Mutating an antibody Fv against a FeoA-like domain

A binder at this site has to pair up polar and charged groups that water already serves well, while covering the hydrophobic side chains scattered among them. The target is the ferrous iron transporter FeoA-like domain-containing protein from Acetoanaerobium, and the site is made mostly of strands and loops. The binding effects described here, like the structures, were computed and not measured. Numbering runs sequentially along each chain shown.

Target sequence: MPLSMVSSNQEVTISDVIASAELKQKLMNMGFTKGCKLYVLQGLTKGSIMVKVRDSKVVLNASTAHKIQCS

Starting Fv: VH: QVQLVQSGAEVKKPGSSVKVSCKASGYTFTKYPINWVRQAPGQGLEWMGRIIPSLDDTDYNGKFKGRVTITADKSTSTAYMELSSLRSEDTAVYYCARDDNNNNPAGYWGQGTLVTVSS VL: DIVMTQTPLSLPVTPGEPASISCRSSKSVVDSNGIYNFYWYLQKPGQSPQLLIYQVSNRASGVPDRFSGSGSGTDFTLKISRVEAEDVGVYYCAQLYLGILTFGGGTKVEIK

The two are predicted to dock like this:
């Protein structure tokens, strides 16, 4: 399931990041790596999703969130 | 059955700190956040913050400006809320509350802990 | 910051009559699936609060069907079709946004 479809107040685990090498590296540097846990603070709202990853709150646009596969 | 059992009532002086415990049982402790909510006498509910034990991470109500620290001990399945620099207006019943199995906030509540701050 | 405003503050009712409680949020937050993270809680005298309604209109487990929730945008309503004696207590609306839970000021329902 893409991260863009995950509801608020949910915990998910990243299964894959399907993006260009440059974007994938940026996402990995922020903590979006296979096997990492995310907590969705606010599901996709007005084109943005907010998550907790490691010790950070990160806002992603819908396009970027769609490239992060979760289970 | 999901149970949240809180520590007993406390009487504190202004300027001191209080640490309230919330022992969870009947579920996998790390699976759901625990919220802390207080209620001053005759007043409404005020959310203080929560802990997400799987991430060991917290969200706080900014009104408290760093006076609140929420922690968890996974080995004892216990959440804690510490409120420092106590004032008389901090007199309240303090509740812990776990999100429910559908991830709705504060679905299961502890019995409450009365903290009285007086000189 | 989100402000939740409940009306009325006090609601005396006669048993068997309907009751209606309004809650207004300072910010409309709906996700792309049409979901509002908006909730109602009930605190009966001498008890801890309990979740009554979740996501605007869904009754929590064990909640009688005389309770119904509705609303959209910034305006939400809780209705009790026929008030019973066990329904007395303080009703709170709440909204979850960005991990922050905000309660309304409460509406005290009591038998007159």
């Amino acid at each position: 399931m893409p991260l863009s479809m995950v509801s608020s107040n949910q915990e998910v685990t990243i299964s894959d990041v399907i993006a260009s090498a440059e974007l994938k590296q940026k996402l990995m540097n922020m903590g979006f790596t296979k096997g990492c846990k995310l907590y969705v603070l606010q599901g996709l709202t007005k084109g943005s999703i907010m998550v907790k990853v490691r010790d950070s709150k990160v806002v992603l646009n819908a396009s970027t969130a769609h490239k992060i596969q979760c289970s | 059955q999901v149970q949240l059992v809180q520590s007993g009532a406390e009487v504190k002086k202004p300027g001191s700190s209080v640490k309230v415990s919330c022992k969870a049982s009947g579920y996998t402790f790390t699976k759901y956040p625990i919220n802390w909510v207080r209620q001053a006498p005759g007043q409404g509910l005020e959310w203080m913050g929560r802990i997400i034990p799987s991430l060991d991470d917290t969200d706080y109500n900014g009104k408290f400006k760093g006076r609140v620290t929420i922690t968890a001990d996974k080995s004892t399945s216990t959440a804690y809320m510490e409120l420092s620099s106590l004032r008389s207006e901090d007199t309240a019943v303090y509740y812990c509350a776990r999100d429910d199995n559908n991830n709705n906030p504060a679905g299961y509540w502890g019995q409450g802990t009365l903290v009285t701050v007086s000189s | 910051d989100i402000v939740m405003t409940q009306t009325p503050l006090s609601l005396p009712v006669t048993p068997g009559e309907p009751a209606s409680i309004s809650c207004r949020s300072s910010k409309s937050v709906v996700d792309s699936n049409g979901i509002y993270n908006f909730y109602w809680y009930l605190q009966k005298p001498g008890q801890s609060p309990q979740l009554l309604i979740y996501q605007v209109s869904n009754r929590a487990s064990g909640v009688p069907d005389r309770f119904s929730g509705s609303g959209s945008g910034t305006d939400f309503t809780l209705k009790i079709s026929r008030v019973e004696a066990e329904d007395v207590g303080v009703y709170y609306c709440a909204q979850l946004y960005l991990g922050i839970l905000t309660f309304g000021g409460g509406t005290k329902v009591e038998i007159k």

In the starting model, VH CDR-H2 lay against the target's Tyr39 and Lys52, CDR-H3 met its Asn9 and Gln10, and the VL loops reached its Ser8, Gln42, Leu44 and Met50. Each trial was made on the incumbent, the best design up to that point, and compared with it.

The first trial was VH R50H, and predicted affinity fell sharply. VH Arg50, in CDR-H2, had hydrogen-bonded to the target's Asn9, whereas the variant could not be placed reliably on the target. Histidine is shorter and usually neutral, so it probably could not deliver a donor to the same spot.

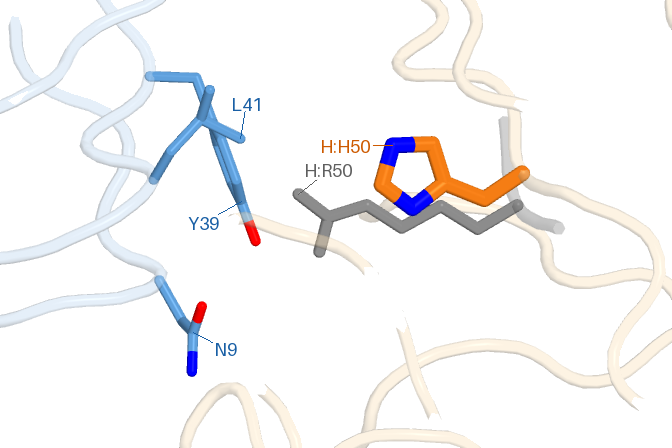
VH R50H near target Asn9, Tyr39 and Leu41, with the old side chain gray, the new one orange and target residues blue. Each close-up shows one of several predicted models, with close polar atoms joined by dashes; the description keeps to bonds found in a majority of the models.

VL L96S, in CDR-L3, was predicted to bind much worse. The leucine had rested against the target's Asn9, and with serine the binding geometry became uncertain. Even a polar target residue can benefit from a nonpolar neighbor, and serine probably left that space unfilled.

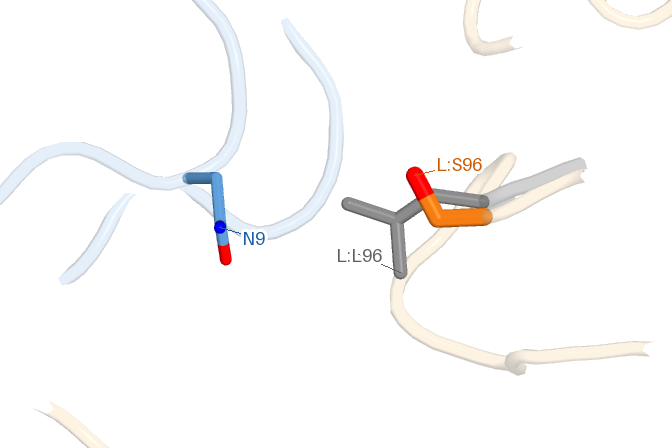
VL L96S beside target Asn9, with the variant laid onto the earlier design's pose.

With VL V29T, predicted affinity was essentially unchanged. This CDR-L1 valine had only grazed the target's Gln42 and Thr45, and threonine still brushed Gln42. Swapping a methyl for a hydroxyl at the rim apparently mattered little. The incumbent kept its valine.

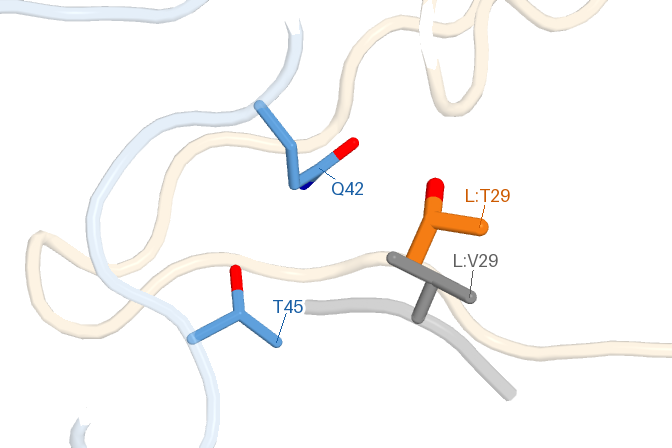
VL V29T with target Gln42 and Thr45.

For VL N33E, also in CDR-L1, predicted affinity was far lower. The asparagine had made just a glancing contact with the target's Met5, yet the glutamate variant had no dependable pose. So faint a contact does not explain the loss, though the added charge or length may have been unwelcome.

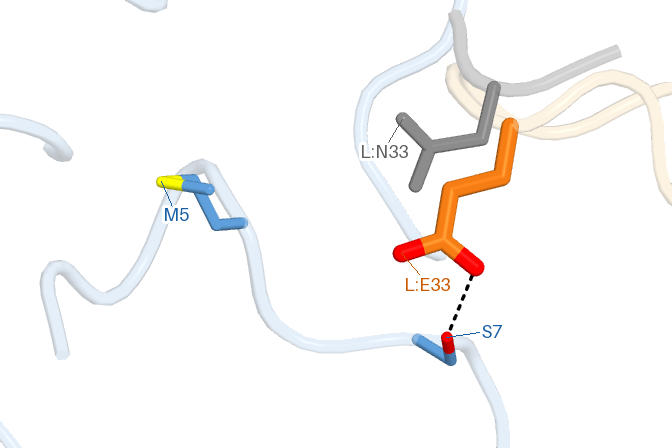
VL N33E with target Met5 and Ser7.

VH P33F lowered predicted affinity. The CDR-H1 proline had sat against the target's Tyr39, and the variant's placement was unclear. Aromatic rings can stack well, but a space suited to a compact proline may have had no room for phenylalanine.

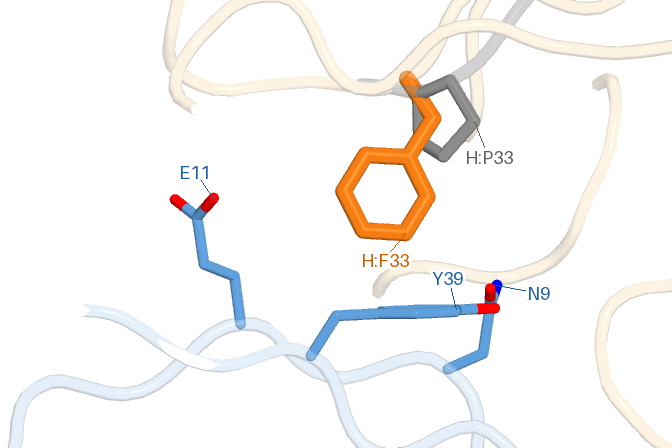
VH P33F with target Asn9, Glu11 and Tyr39.

Predicted affinity dropped steeply with VH S54N. The CDR-H2 serine had hydrogen-bonded to the target's Glu11, and no trustworthy pose emerged with asparagine. An amide can also donate to a carboxylate, but its longer reach and different geometry may not have fit here.

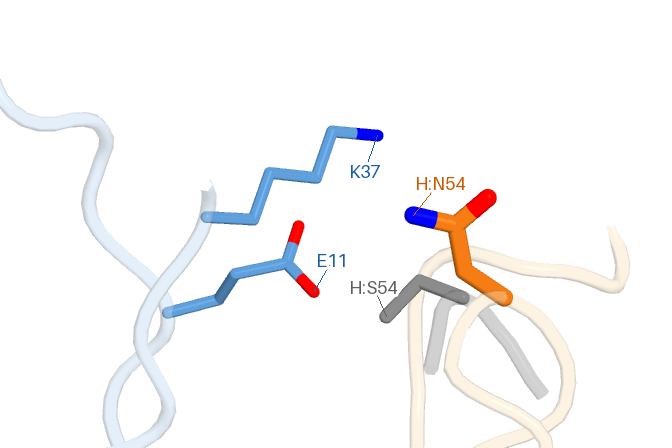
VH S54N near target Glu11 and Lys37, with the variant laid onto the earlier design's pose.

VH D99G was predicted to bind worse. This CDR-H3 aspartate had formed a hydrogen bond with the target's Asn9, and the glycine variant did not settle convincingly on the site. Glycine removes the acceptor and frees the backbone, and either effect could have contributed.

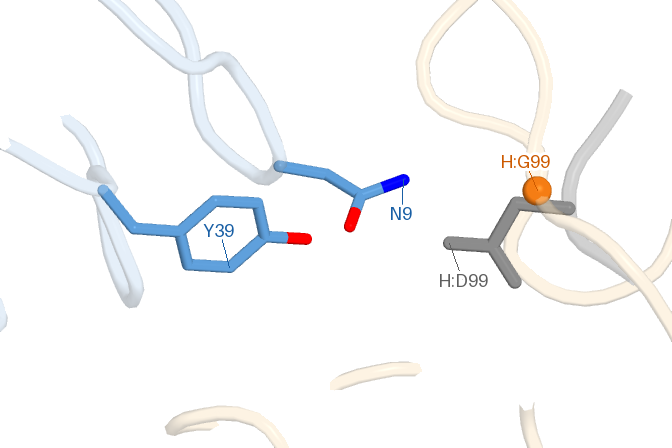
VH D99G with target Asn9 and Tyr39.

Next came VH R50Y, for which predicted affinity fell a long way. The arginine's hydrogen bond to the target's Asn9 gave way to a complex that could not be modelled with confidence. Like histidine, tyrosine holds its polar group on a rigid ring, probably a poor substitute for a flexible chain ending in a guanidinium.

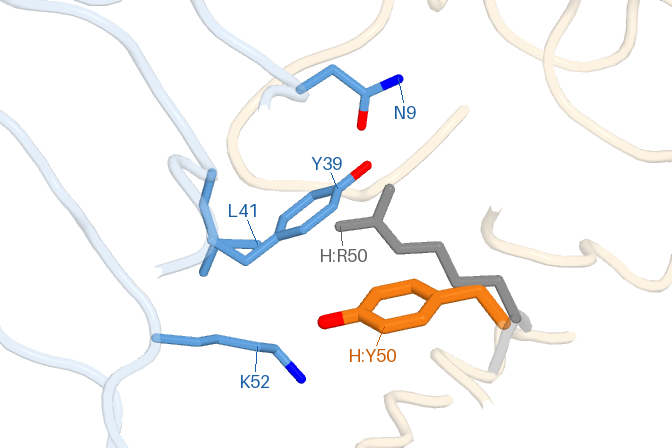
VH R50Y near target Asn9, Tyr39, Leu41 and Lys52, with the variant laid onto the earlier design's pose.

With VH D59S, predicted affinity was lower. The CDR-H2 aspartate had formed salt bridges with the target's Lys52 and Lys57, while serine made no lasting contact. VH Ile52 also lost its packing against Lys52. A short, neutral hydroxyl apparently could not replace a negative charge facing these lysines.

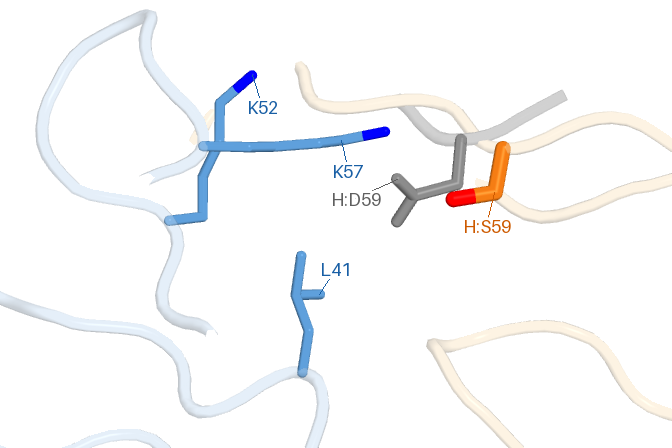
VH D59S with target Leu41, Lys52 and Lys57.

VL L98A raised predicted affinity and became the incumbent. The CDR-L3 leucine had packed against the target's Gln42 and Met50, with its backbone hydrogen-bonded to Gln42. Alanine kept that bond and the Met50 contact but gave up packing on Gln42, and VH Ile52 came away from the target's Lys52. These losses do not explain the gain, although the smaller side chain may have relieved crowding.

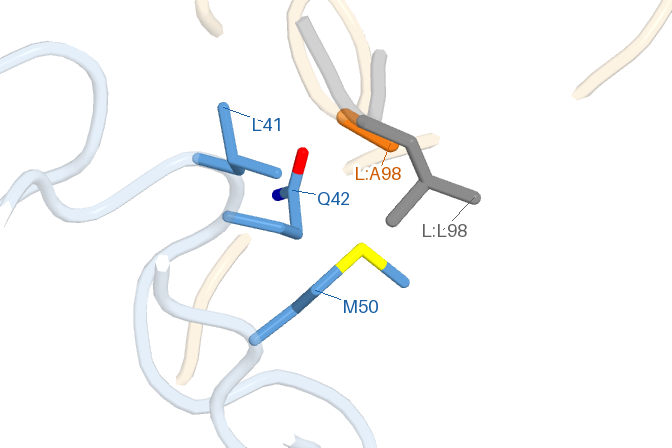
VL L98A with target Leu41, Gln42 and Met50.

On that background, VL N37G was predicted to bind worse. The CDR-L1 asparagine by then only skimmed the target's Ser8, and glycine made no persistent contact. The larger changes lay elsewhere: VH Arg50, VH Asp99 and the backbone of VH Asn103 all lost their hydrogen bonds to the target's Asn9. That suggests the asparagine helped hold the surrounding loops in register.

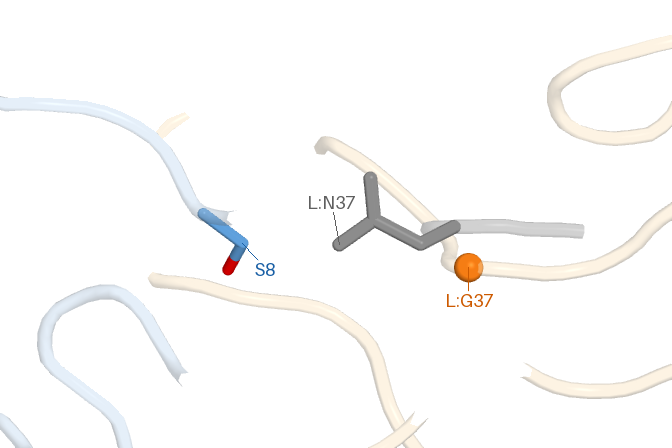
VL N37G with target Ser8.

VL L96F brought a large fall in predicted affinity. Leucine had packed against the target's Asn9, but phenylalanine left the pose in doubt. Taken with the serine result, this points to a snug space that suits a medium aliphatic side chain better than a small polar one or a broad ring.

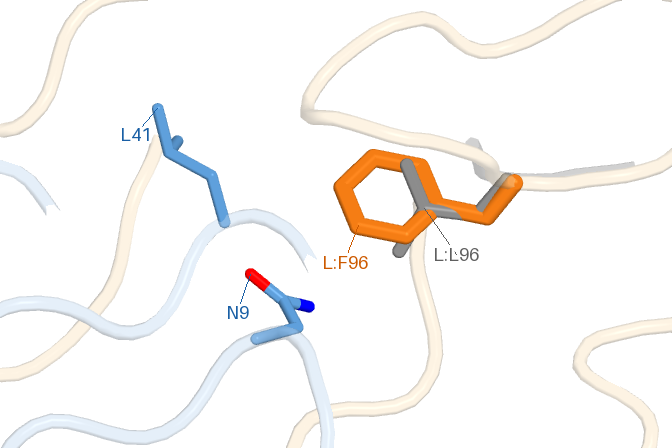
VL L96F with target Asn9 and Leu41.

VH D59R was predicted to bind far worse. In place of the aspartate's salt bridges to the target's Lys52 and Lys57, there was no credible docked arrangement. Serine had merely removed the negative charge, while arginine put a bulky positive one beside the lysines, which plausibly accounts for the bigger penalty.

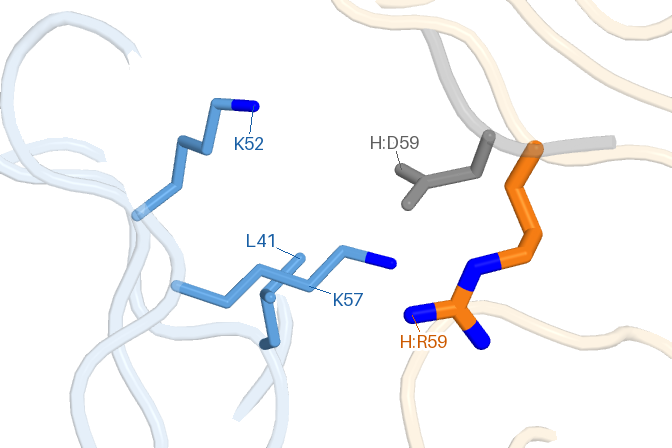
VH D59R with target Leu41, Lys52 and Lys57.

Predicted affinity fell with VH R50M. Methionine lost the hydrogen bond to the target's Asn9 and only lightly touched its Tyr39, while VH Asp57 came to rest against the target's Asp55. A flexible chain seems to have been easier to accommodate than the rings tried here, but it could not supply arginine's polar tip.

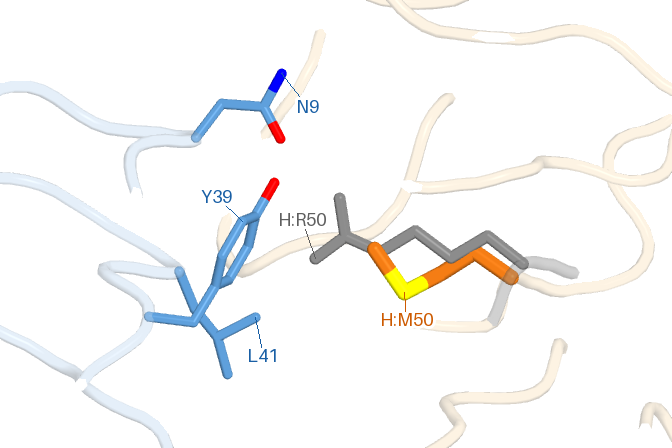
VH R50M with target Asn9, Tyr39 and Leu41.

With VH D57A, predicted affinity rose sharply, and this variant took over as the incumbent. The CDR-H2 aspartate had packed against the target's Lys52 and formed a salt bridge with it, but it also sat close to the like charge of the target's Asp55. Alanine gave up the salt bridge and packed against both residues. The backbone of VH Thr58 gained a hydrogen bond to Asp55, and VH Leu55 gained packing on the target's Glu11 and Lys52, although VH Asn103 lost its packing on the target's Gln10. Removing the repulsion probably let the loop settle closer, which seems to have outweighed the lost ion pair.

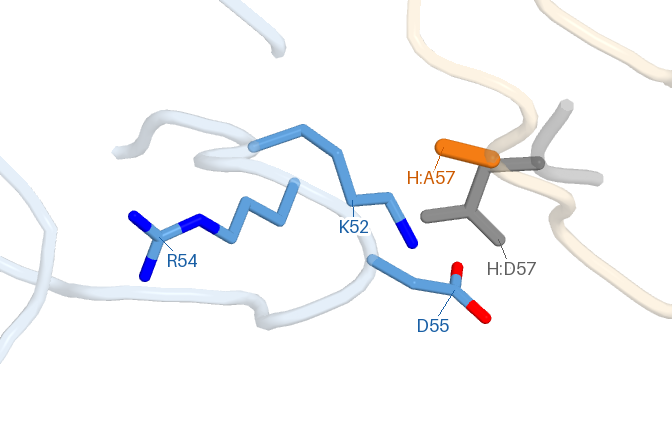
VH D57A with target Lys52, Arg54 and Asp55.

VL G99L, in CDR-L3, made predicted affinity much lower. The glycine had been in marginal contact with the target's Leu41, and the leucine variant lacked a well-defined pose. Pairing leucines looks attractive, but there may have been no room for a side chain, or the loop may have needed glycine's backbone freedom.

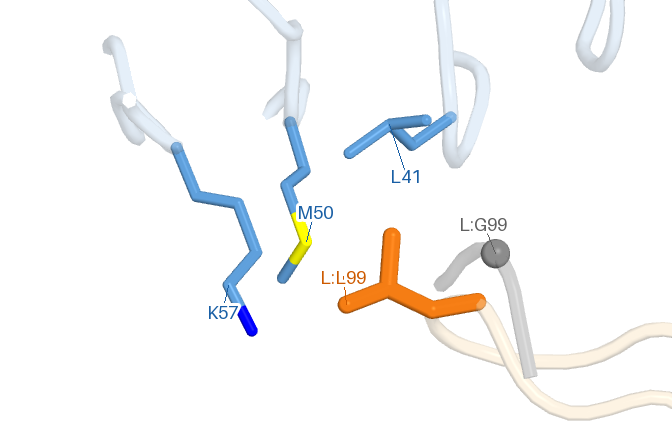
VL G99L with target Leu41, Met50 and Lys57.

VH P53I was predicted to bind better and became the incumbent. Neither proline nor isoleucine at this CDR-H2 position made a sustained contact with the target. The contact gained was on the other chain, where VL Asn37 recovered a hydrogen bond to the target's Ser8. The benefit was presumably indirect, perhaps through loop shape, and the contacts do not establish how it arose.

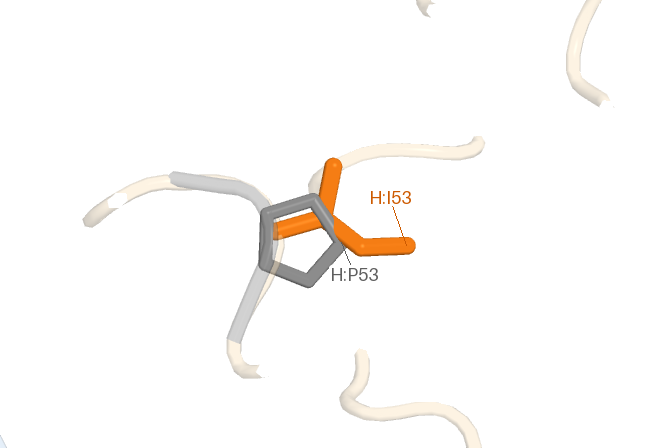
VH P53I, with no target residue close enough to be drawn.

For VH S54P, predicted affinity was lower. Serine's hydrogen bond to the target's Glu11 disappeared, proline merely brushed Glu11 and Lys37, and neighboring VH Leu55 lost its packing on Glu11. Proline has no donor and restricts the backbone. Together with the asparagine result, this suggests that a small donor suits the position.

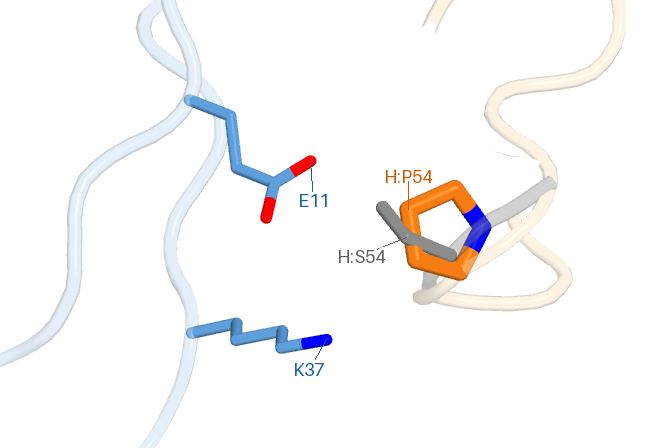
VH S54P with target Glu11 and Lys37.

The best design overall carried VL L98A + VH D57A + VH P53I. It was predicted to bind far better than the starting Fv, and its interface was modelled with confidence.

Final Fv: VH: QVQLVQSGAEVKKPGSSVKVSCKASGYTFTKYPINWVRQAPGQGLEWMGRIIISLDATDYNGKFKGRVTITADKSTSTAYMELSSLRSEDTAVYYCARDDNNNNPAGYWGQGTLVTVSS VL: DIVMTQTPLSLPVTPGEPASISCRSSKSVVDSNGIYNFYWYLQKPGQSPQLLIYQVSNRASGVPDRFSGSGSGTDFTLKISRVEAEDVGVYYCAQLYAGILTFGGGTKVEIK

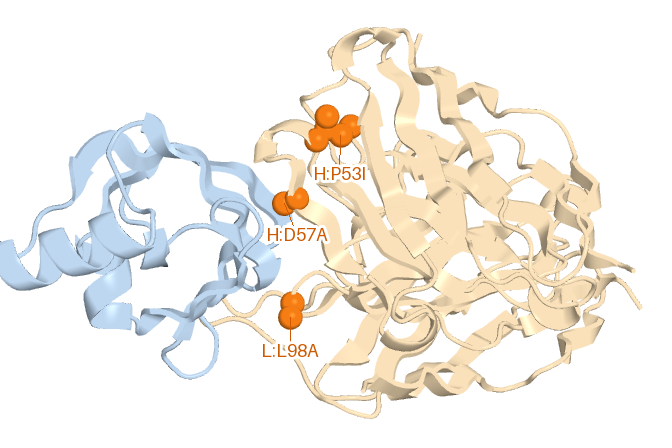
The whole final complex, with the target pale blue, the binder pale orange and side chains that differ from the start shown as orange spheres.

The predictions favor a binder that surrounds the target's Asn9 with well-placed partners: a long donor at VH Arg50, an acceptor at VH Asp99, the backbone of VH Asn103 and a medium aliphatic side chain at VL Leu96, with VL Asn37 nearby at the target's Ser8. They also favor a compact VH Pro33 against the target's Tyr39 and a small donor, VH Ser54, for its Glu11. Charge has to be judged by the whole neighborhood. An acid suited VH position 59, facing the target's Lys52, but alanine was preferred at VH position 57, which also borders its Asp55. Small residues were favored at VL positions 98 and 99, near the target's Leu41, Gln42 and Met50, and isoleucine was preferred to proline at VH position 53, away from the contact surface.

The changes to avoid, on these predictions, are aromatic rings at VH positions 33 and 50 or VL position 96, glutamate at VL position 33, like charges facing each other across the interface, and removal of the side chains that support the hydrogen bonds around the target's Asn9.